Client: My target is a DUF4286 domain-containing protein from Bacteroidota: MLIFNTTYLVENEFYPQWINWVQESLIPFMMSTAGFSEPQIAKVLSGESVKETSYSVQFKISDKNALNDWMRQYGEDFAKLCSANFGNHVLFFSTMLELINDDK

The starting binder is a nanobody: QVQLQESGGGLVQAGGSLRLSCAASGNINDFILFGWYRQAPGKEREFVAGIRDDDTNYADSVKGRFTISRDNAKNTVYLQMNSLKPEDTAVYYCAAYSTDGGRAYWGQGTQVTVSS

Predicted starting complex, target first:
């Protein structure tokens, strides 16, 4: 079981538009493309500043083959979706995590 | 501006069938992906089915019972719902994502009620 994590560095005044976009565009997009489940949105508590805050948006996916297939088909669309609305006010990077203590 | 309109909802007995339609204003080929979502009272909106070209994806709870399809000539996406269960009761929403990216466009929703 893998986690597809994207960390967003969000200028604080853009948070209302960003969180609405996450809930109304990003999560629905990801859920419709393949095999992702259990979307989670979390605020990163370390590294906060007056100007900006980091947030993690995570999805579970079954295995590396499923994730690689998704990246090939939708990776560019995902990058366009993430970068289209906020310019430099929201920066992002993705990481792929493997669950070590997953008993499913 | 793109607008989506769902239709075909209603009241049906368990085991029955309904076909939902999502009519798009504008060119359906401007969108890379269409999806059906549903929200039951007191629950979060959840994914039901998605289609990109001929590739389809389904939530596990509906696999084998629901079929998503598209008709580009009619600018319409369909959800055929068979073997309906009371837990399928929800407002069903259509959504579309453009090739230019950036956002989803949502319909207004259509109510599906499955009685036991």
């Amino acid at each position: 079981m893998l986690i597809f994590n994207t960390t967003y560095l969000v200028e604080n005044e853009f948070y209302p538009q960003w969180i609405n976009w996450v809930q109304e565009s990003l999560i629905p997009f990801m859920m419709s493309t393949a095999g992702f489940s259990e979307p989670q949105i979390a605020k990163v508590l370390s590294g906060e500043s007056v100007k900006e805050t980091s947030y993690s948006v995570q999805f579970k996916i079954s295995d590396k083959n499923a994730l690689n297939d998704w990246m090939r088909q939708y990776g560019e669309d995902f990058a366009k979706l993430c970068s289209a609305n906020f310019g430099n006010h929201v920066l992002f990077f993705s990481t792929m995590l493997e669950l070590i203590n997953d008993d499913k | 501006q793109v607008q989506l309109q769902e239709s075909g909802g209603g009241l049906v007995q368990a085991g029955g069938s309904l076909r939902l339609s999502c009519a798009a204003s504008g060119n359906i080929n401007d969108f890379i992906l269409f999806g059906w979502y549903r929200q039951a009272p007191g629950k979060e909106r959840e994914f039901v089915a998605g289609i990109r070209d001929d590739d389809t994806n389904y939530a596990d709870s509906v696999k084998g019972r629901f079929t998503i399809s598209r008709d580009n000539a009619k600018n319409t996406v369909y959800l055929q719902m068979n073997s309906l269960k009371p837990e399928d009761t929800a407002v069903y929403y259509c959504a579309a994502y453009s090739t230019d990216g950036g956002r989803a466009y949502w319909g207004q929703g259509t109510q599906v009620t499955v009685s036991s």

Where does it sit?

Consultant: On a mostly helical site, with the target's nonpolar Pro28 and Phe29 alongside charged residues such as Glu24 and Asp77. Numbering is sequential along each chain, not an antibody scheme. All structures and binding effects here are computed predictions, not measurements.

Client: Briefly, what does Y97F do to binding?

Consultant: It is predicted to improve it. This CDR3 ring still lies against target Pro28 and Phe29 but gives up its hydrogen bond to the Phe29 backbone, suggesting that the spot prefers a purely nonpolar group. Binder Ile32 and Leu33 gain contacts with target Phe29 and Thr33, and binder Tyr37 hydrogen-bonds to target Ser32. This mutant becomes the current lead.

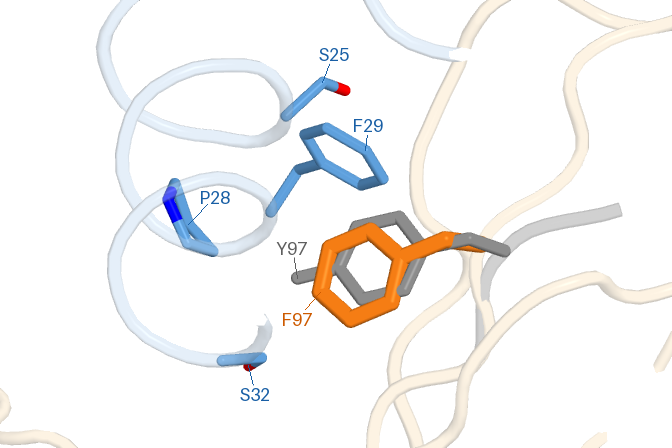
Y97F near target Pro28 and Phe29, with the old side chain gray, the new one orange and target residues blue. The close-ups each come from a single predicted structure, whose polar contacts are dashed; a bond that most other predictions lack is treated as absent in the text.

Client: Would G102A bind any differently from the current lead?

Consultant: Yes, far more weakly in the prediction. The CDR3 backbone keeps its hydrogen bonds to target Trp21 and Asn85, and alanine adds contact with Leu81. Those contacts don't explain the drop; perhaps the loop needs glycine's flexibility.

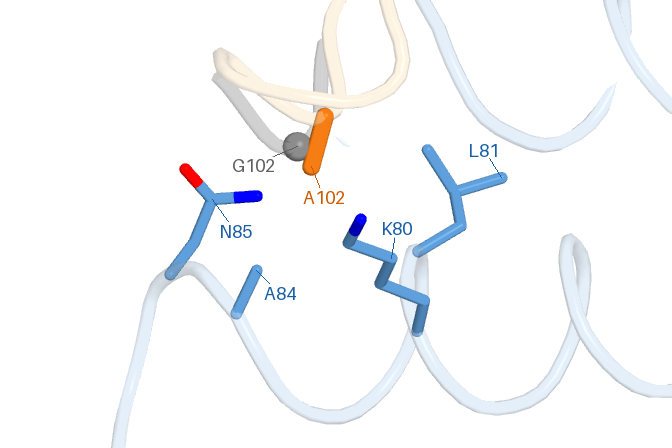
G102A with target Lys80, Leu81, Ala84 and Asn85.

Client: I only have budget for improvements. Does R52H qualify?

Consultant: It doesn't; predicted binding goes down. In CDR2, histidine still reaches target Gln73 and Tyr74 but loses arginine's salt bridge to Asp77, probably because it is shorter and mostly uncharged.

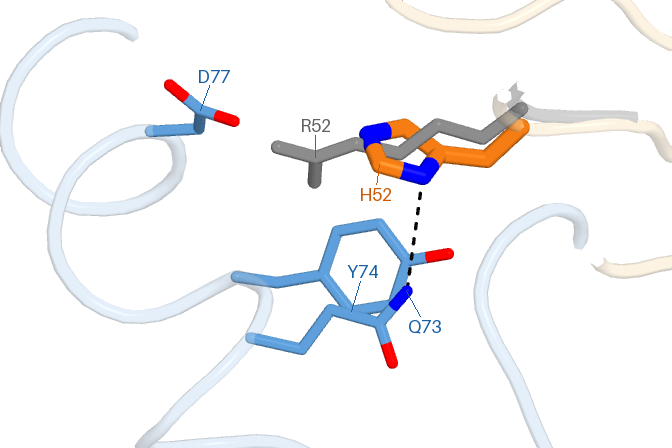
R52H with target Gln73, Tyr74 and Asp77.

Client: Tell me if S98A compromises binding.

Consultant: Yes, modelled binding is compromised. Ser98 in CDR3 only grazes target Leu81, and alanine makes no lasting contact. So small a difference hardly explains the result, though the hydroxyl might support the loop's shape.

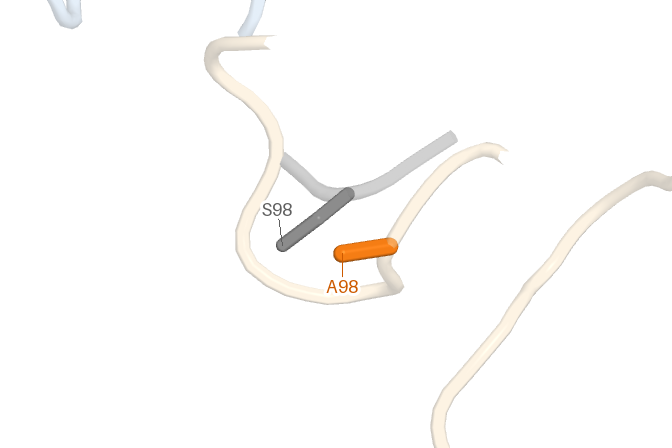
S98A, with no target residue close enough to be drawn.

Client: Explain what F97M does.

Consultant: It is expected to impair binding. Methionine also meets target Pro28 and Phe29, but binder Leu33 loses target Thr33 and binder Thr99 loses target Lys80. A flexible chain may brace this region less well than a rigid ring.

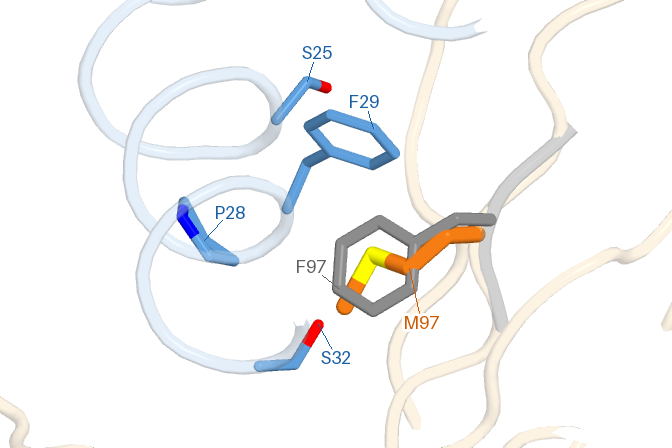
F97M with target Ser25, Pro28, Phe29 and Ser32.

Client: Does G102H reduce the binder's hold?

Consultant: Yes, the predicted hold is greatly reduced. Histidine touches target Ala84 and keeps the backbone hydrogen bond to Asn85, but the one to Trp21 goes. Binder Thr99 also leaves target Asp77 and Lys80, so the added bulk may displace CDR3.

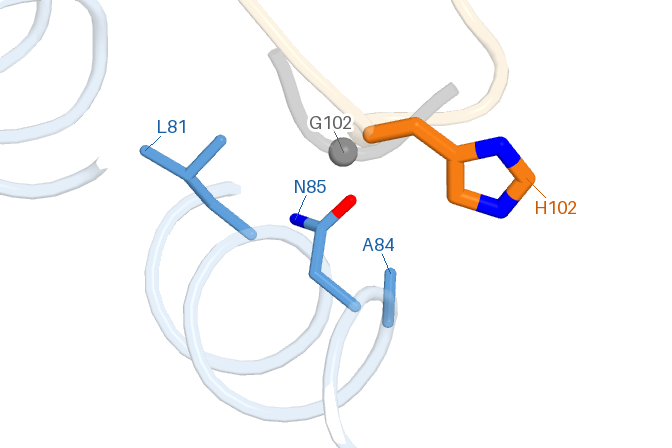
G102H with target Leu81, Ala84 and Asn85.

Client: In short, how does A104S affect binding?

Consultant: It sharply impairs computed binding. Ala104 in CDR3 rests against target Ser25 and hydrogen-bonds to it through its own backbone. Serine stays there, bonding to Ser25 and the target's Glu24 backbone, but those bonds may not repay the cost of stripping water from a hydroxyl.

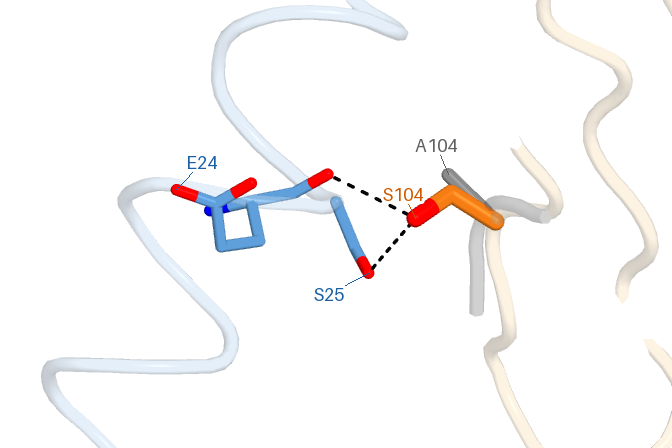
A104S with target Glu24 and Ser25.

Client: Would A104Y change how strongly it binds?

Consultant: Yes, it is predicted to bind far more weakly. Tyrosine spreads over target Ser25, Pro28 and Phe29, and the backbone hydrogen bond to Ser25 disappears. Binder Phe97 trades target Pro28 for Asp77 and Leu81, which suggests that the two rings compete for space.

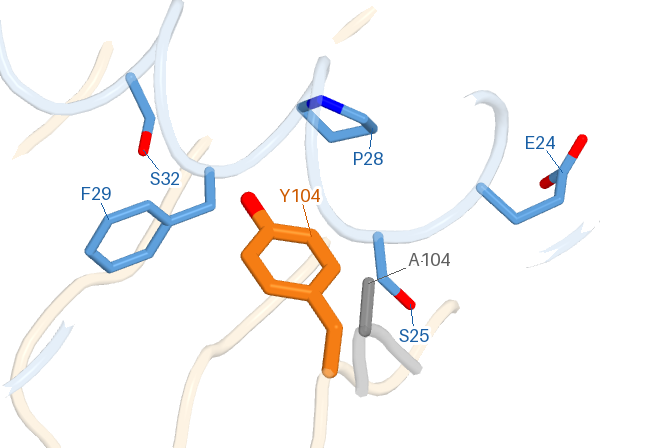
A104Y with target Ser25, Pro28 and Phe29.

Client: Does R103A earn a place in my budget?

Consultant: No, modelled binding falls. This CDR3 arginine only brushes target Ser25 and Leu81, and alanine brushes those plus Asn85. The contacts leave the loss unexplained.

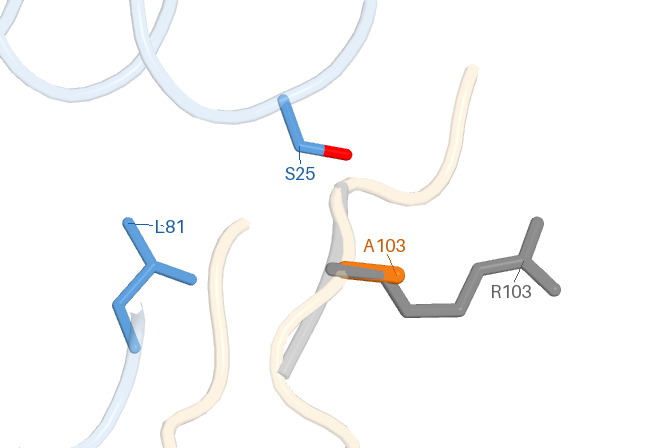
R103A with target Ser25 and Leu81.

Client: Tell me whether D55T harms binding.

Consultant: No, predicted binding is about intact. Asp55 in CDR2 has only a faint contact with target Gln73, and threonine has no steady partner. Binder Leu33 loses target Thr33 and binder Tyr37 its bond to target Ser32, apparently at little cost. The edit isn't kept.

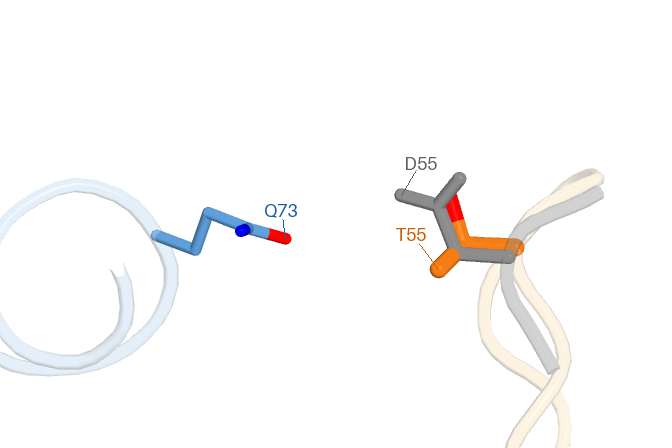
D55T with target Gln73.

Client: What does L33Y do to binding?

Consultant: It is predicted to enhance it. Leucine in CDR1 touches target Phe29, Ser32 and Thr33. Tyrosine keeps Phe29 and turns to Tyr74 and Asp77, hydrogen-bonding to the latter, so a ring with a polar tip seems to suit this aromatic and acidic patch.

Elsewhere, binder Ile32 loses its contacts and Tyr37 its bond to target Ser32, whose backbone now bonds to binder Asn57. Binder Thr99 reaches target Phe29, and binder Asp100 forms a salt bridge with target Lys80. L33Y joins Y97F in the current lead.

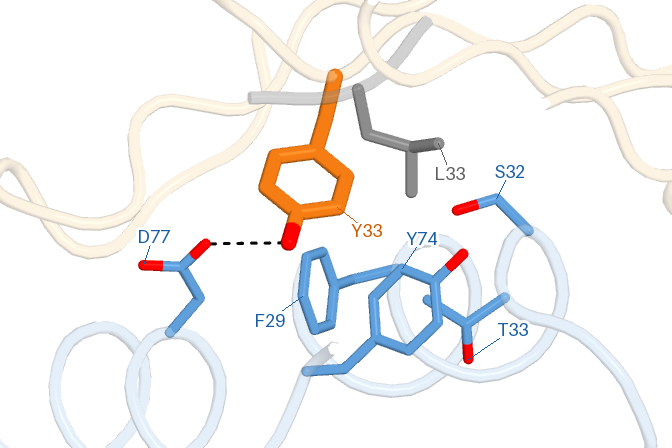
L33Y with target Phe29, Ser32, Thr33, Tyr74 and Asp77.

Client: Does G101Y loosen the hold?

Consultant: No, the computed hold is essentially unaffected. Gly101 in CDR3 skims target Ala84 and Asn85. Tyrosine bonds to Asn85 through its backbone, but the ring seems to find no partner. The current lead stays.

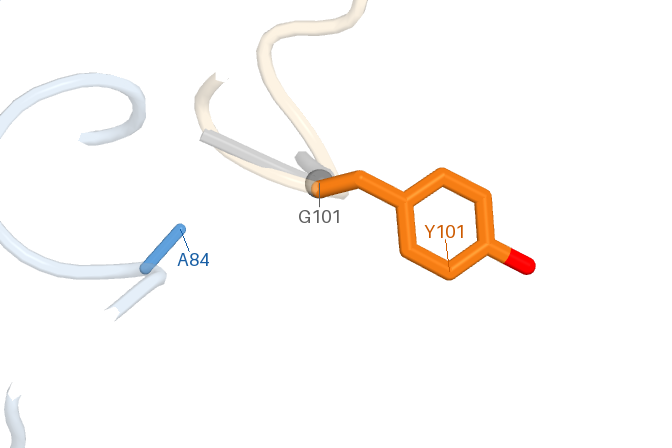
G101Y with target Ala84.

Client: Briefly, D100E and binding?

Consultant: No real effect is predicted. Glutamate preserves this CDR3 position's salt bridge to target Lys80 and also lies against that lysine. With the same charge, the extra length seems to add little, and Asp100 stays.

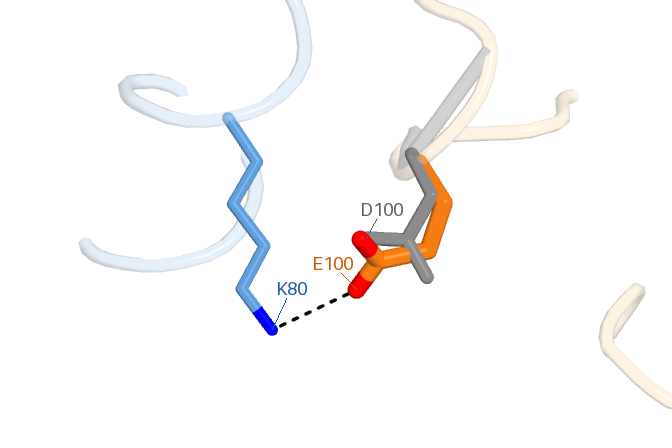
D100E with target Lys80.

Client: Would the T99N mutant bind differently?

Consultant: Yes, far more weakly, by prediction. Thr99 in CDR3 touches target Phe29 and Asp77 and shares a backbone-to-backbone hydrogen bond with Leu81. Asparagine merely grazes target Lys80, and binder Asp100 loses its salt bridge. A polar amide probably fits here less well than a compact, branched side chain.

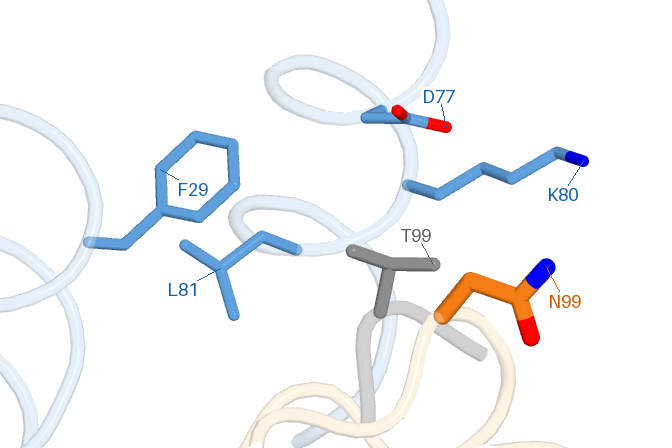
T99N with target Phe29, Asp77, Lys80 and Leu81.

Client: Does T99V qualify for my budget?

Consultant: It qualifies; predicted binding goes up. Valine sits against target Asp77 and Lys80, although the contact with Phe29, the bond to Leu81 and binder Asp100's salt bridge all go. It keeps threonine's shape with a methyl replacing the hydroxyl, which may suit the carbon portions of those charged residues. The current lead takes on T99V.

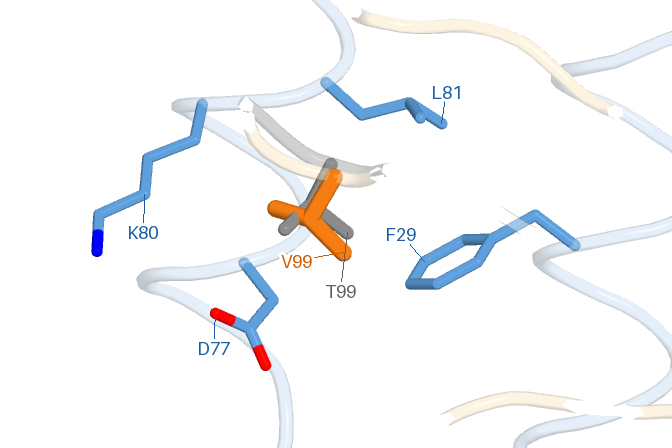
T99V with target Phe29, Asp77, Lys80 and Leu81.

Client: Tell me if F97Y compromises binding in this setting.

Consultant: Yes, severely, in the prediction. The restored tyrosine still covers target Pro28 and Phe29 and adds a hydrogen bond to the Pro28 backbone. Burying the hydroxyl again seems to cost more than its bond returns.

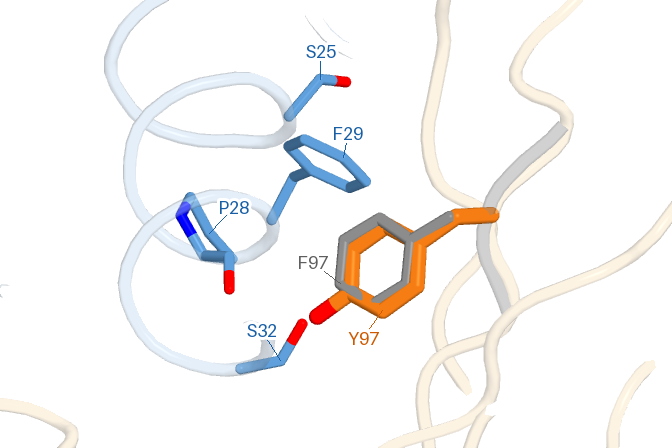
F97Y with target Ser25, Pro28, Phe29 and Ser32.

Client: Explain what A104S does to the current lead.

Consultant: It impairs modelled binding, though less drastically than before. Serine retains alanine's contacts with target Ser25 and adds hydrogen bonds to that residue and the Glu24 backbone. The position appears to favor a plain methyl even so.

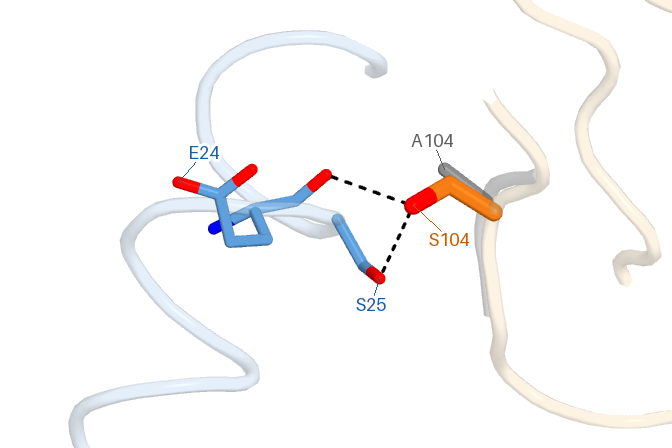
A104S with target Glu24 and Ser25.

Client: Does Y33R reduce the hold?

Consultant: Yes, the expected hold is reduced. Arginine hydrogen-bonds to target Ser32 and Tyr74 and touches Thr33, but abandons Phe29 and Asp77. Binder Ile32 picks those two up, apparently without making up for the tyrosine.

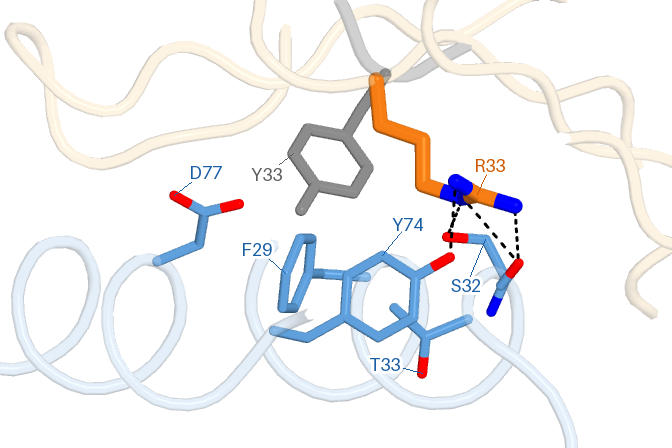
Y33R with target Phe29, Ser32, Thr33, Tyr74 and Asp77.

Client: In brief, what is the effect of R103L?

Consultant: Essentially none is predicted. Like arginine, leucine only skims target Ser25 and Leu81, and it also brushes Trp21 and Asn85. Since alanine fares worse, size may matter more than charge here. The edit isn't carried forward.

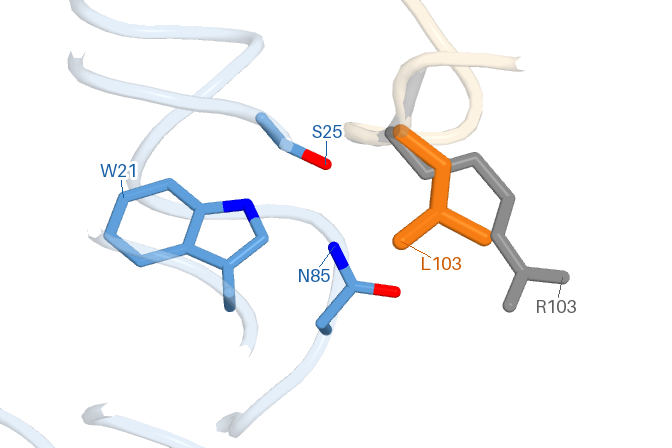
R103L with target Trp21, Ser25 and Asn85.

Client: Which design is best overall?

Consultant: L33Y/Y97F/T99V, which is predicted to bind far better than the start and has a confidently modelled interface: QVQLQESGGGLVQAGGSLRLSCAASGNINDFIYFGWYRQAPGKEREFVAGIRDDDTNYADSVKGRFTISRDNAKNTVYLQMNSLKPEDTAVYYCAAFSVDGGRAYWGQGTQVTVSS

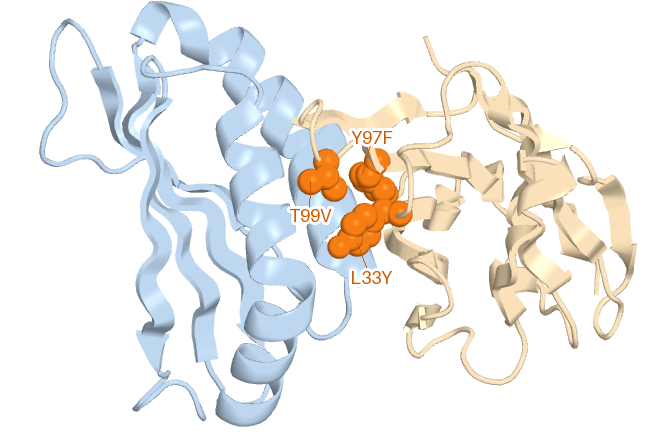
The final complex, with the target pale blue, the binder pale orange and the L33Y/Y97F/T99V side chains as orange spheres.

Client: So what does this target want from a binder?

Consultant: The predictions favor a nonpolar ring at binder position 97 against target Pro28 and Phe29. Around target Asp77, they favor three binder residues: Tyr33, spanning target Phe29 and Tyr74 and offering a hydroxyl; Arg52, supplying a long, positive side chain; and Val99, compact and nonpolar. Binder Gly102 and Ala104 do best as they are, with their backbones bonding to target Trp21, Asn85 and Ser25.

The framework also takes part, though no mutant tests it: binder Tyr37 and Trp106 meet target Pro28, binder Phe47 covers target Met31 and Ser32, and binder Arg45 pairs with target Glu24.

On the binder, the predictions argue against side chains at 102, bulk or a hydroxyl at 104, tyrosine or methionine at 97, asparagine at 99, arginine at 33, histidine at 52, and alanine at 98 or 103. Positions 55, 100 and 101 tolerate the edits tried. At 97 and 104 especially, they favor a close nonpolar fit over extra hydrogen bonds.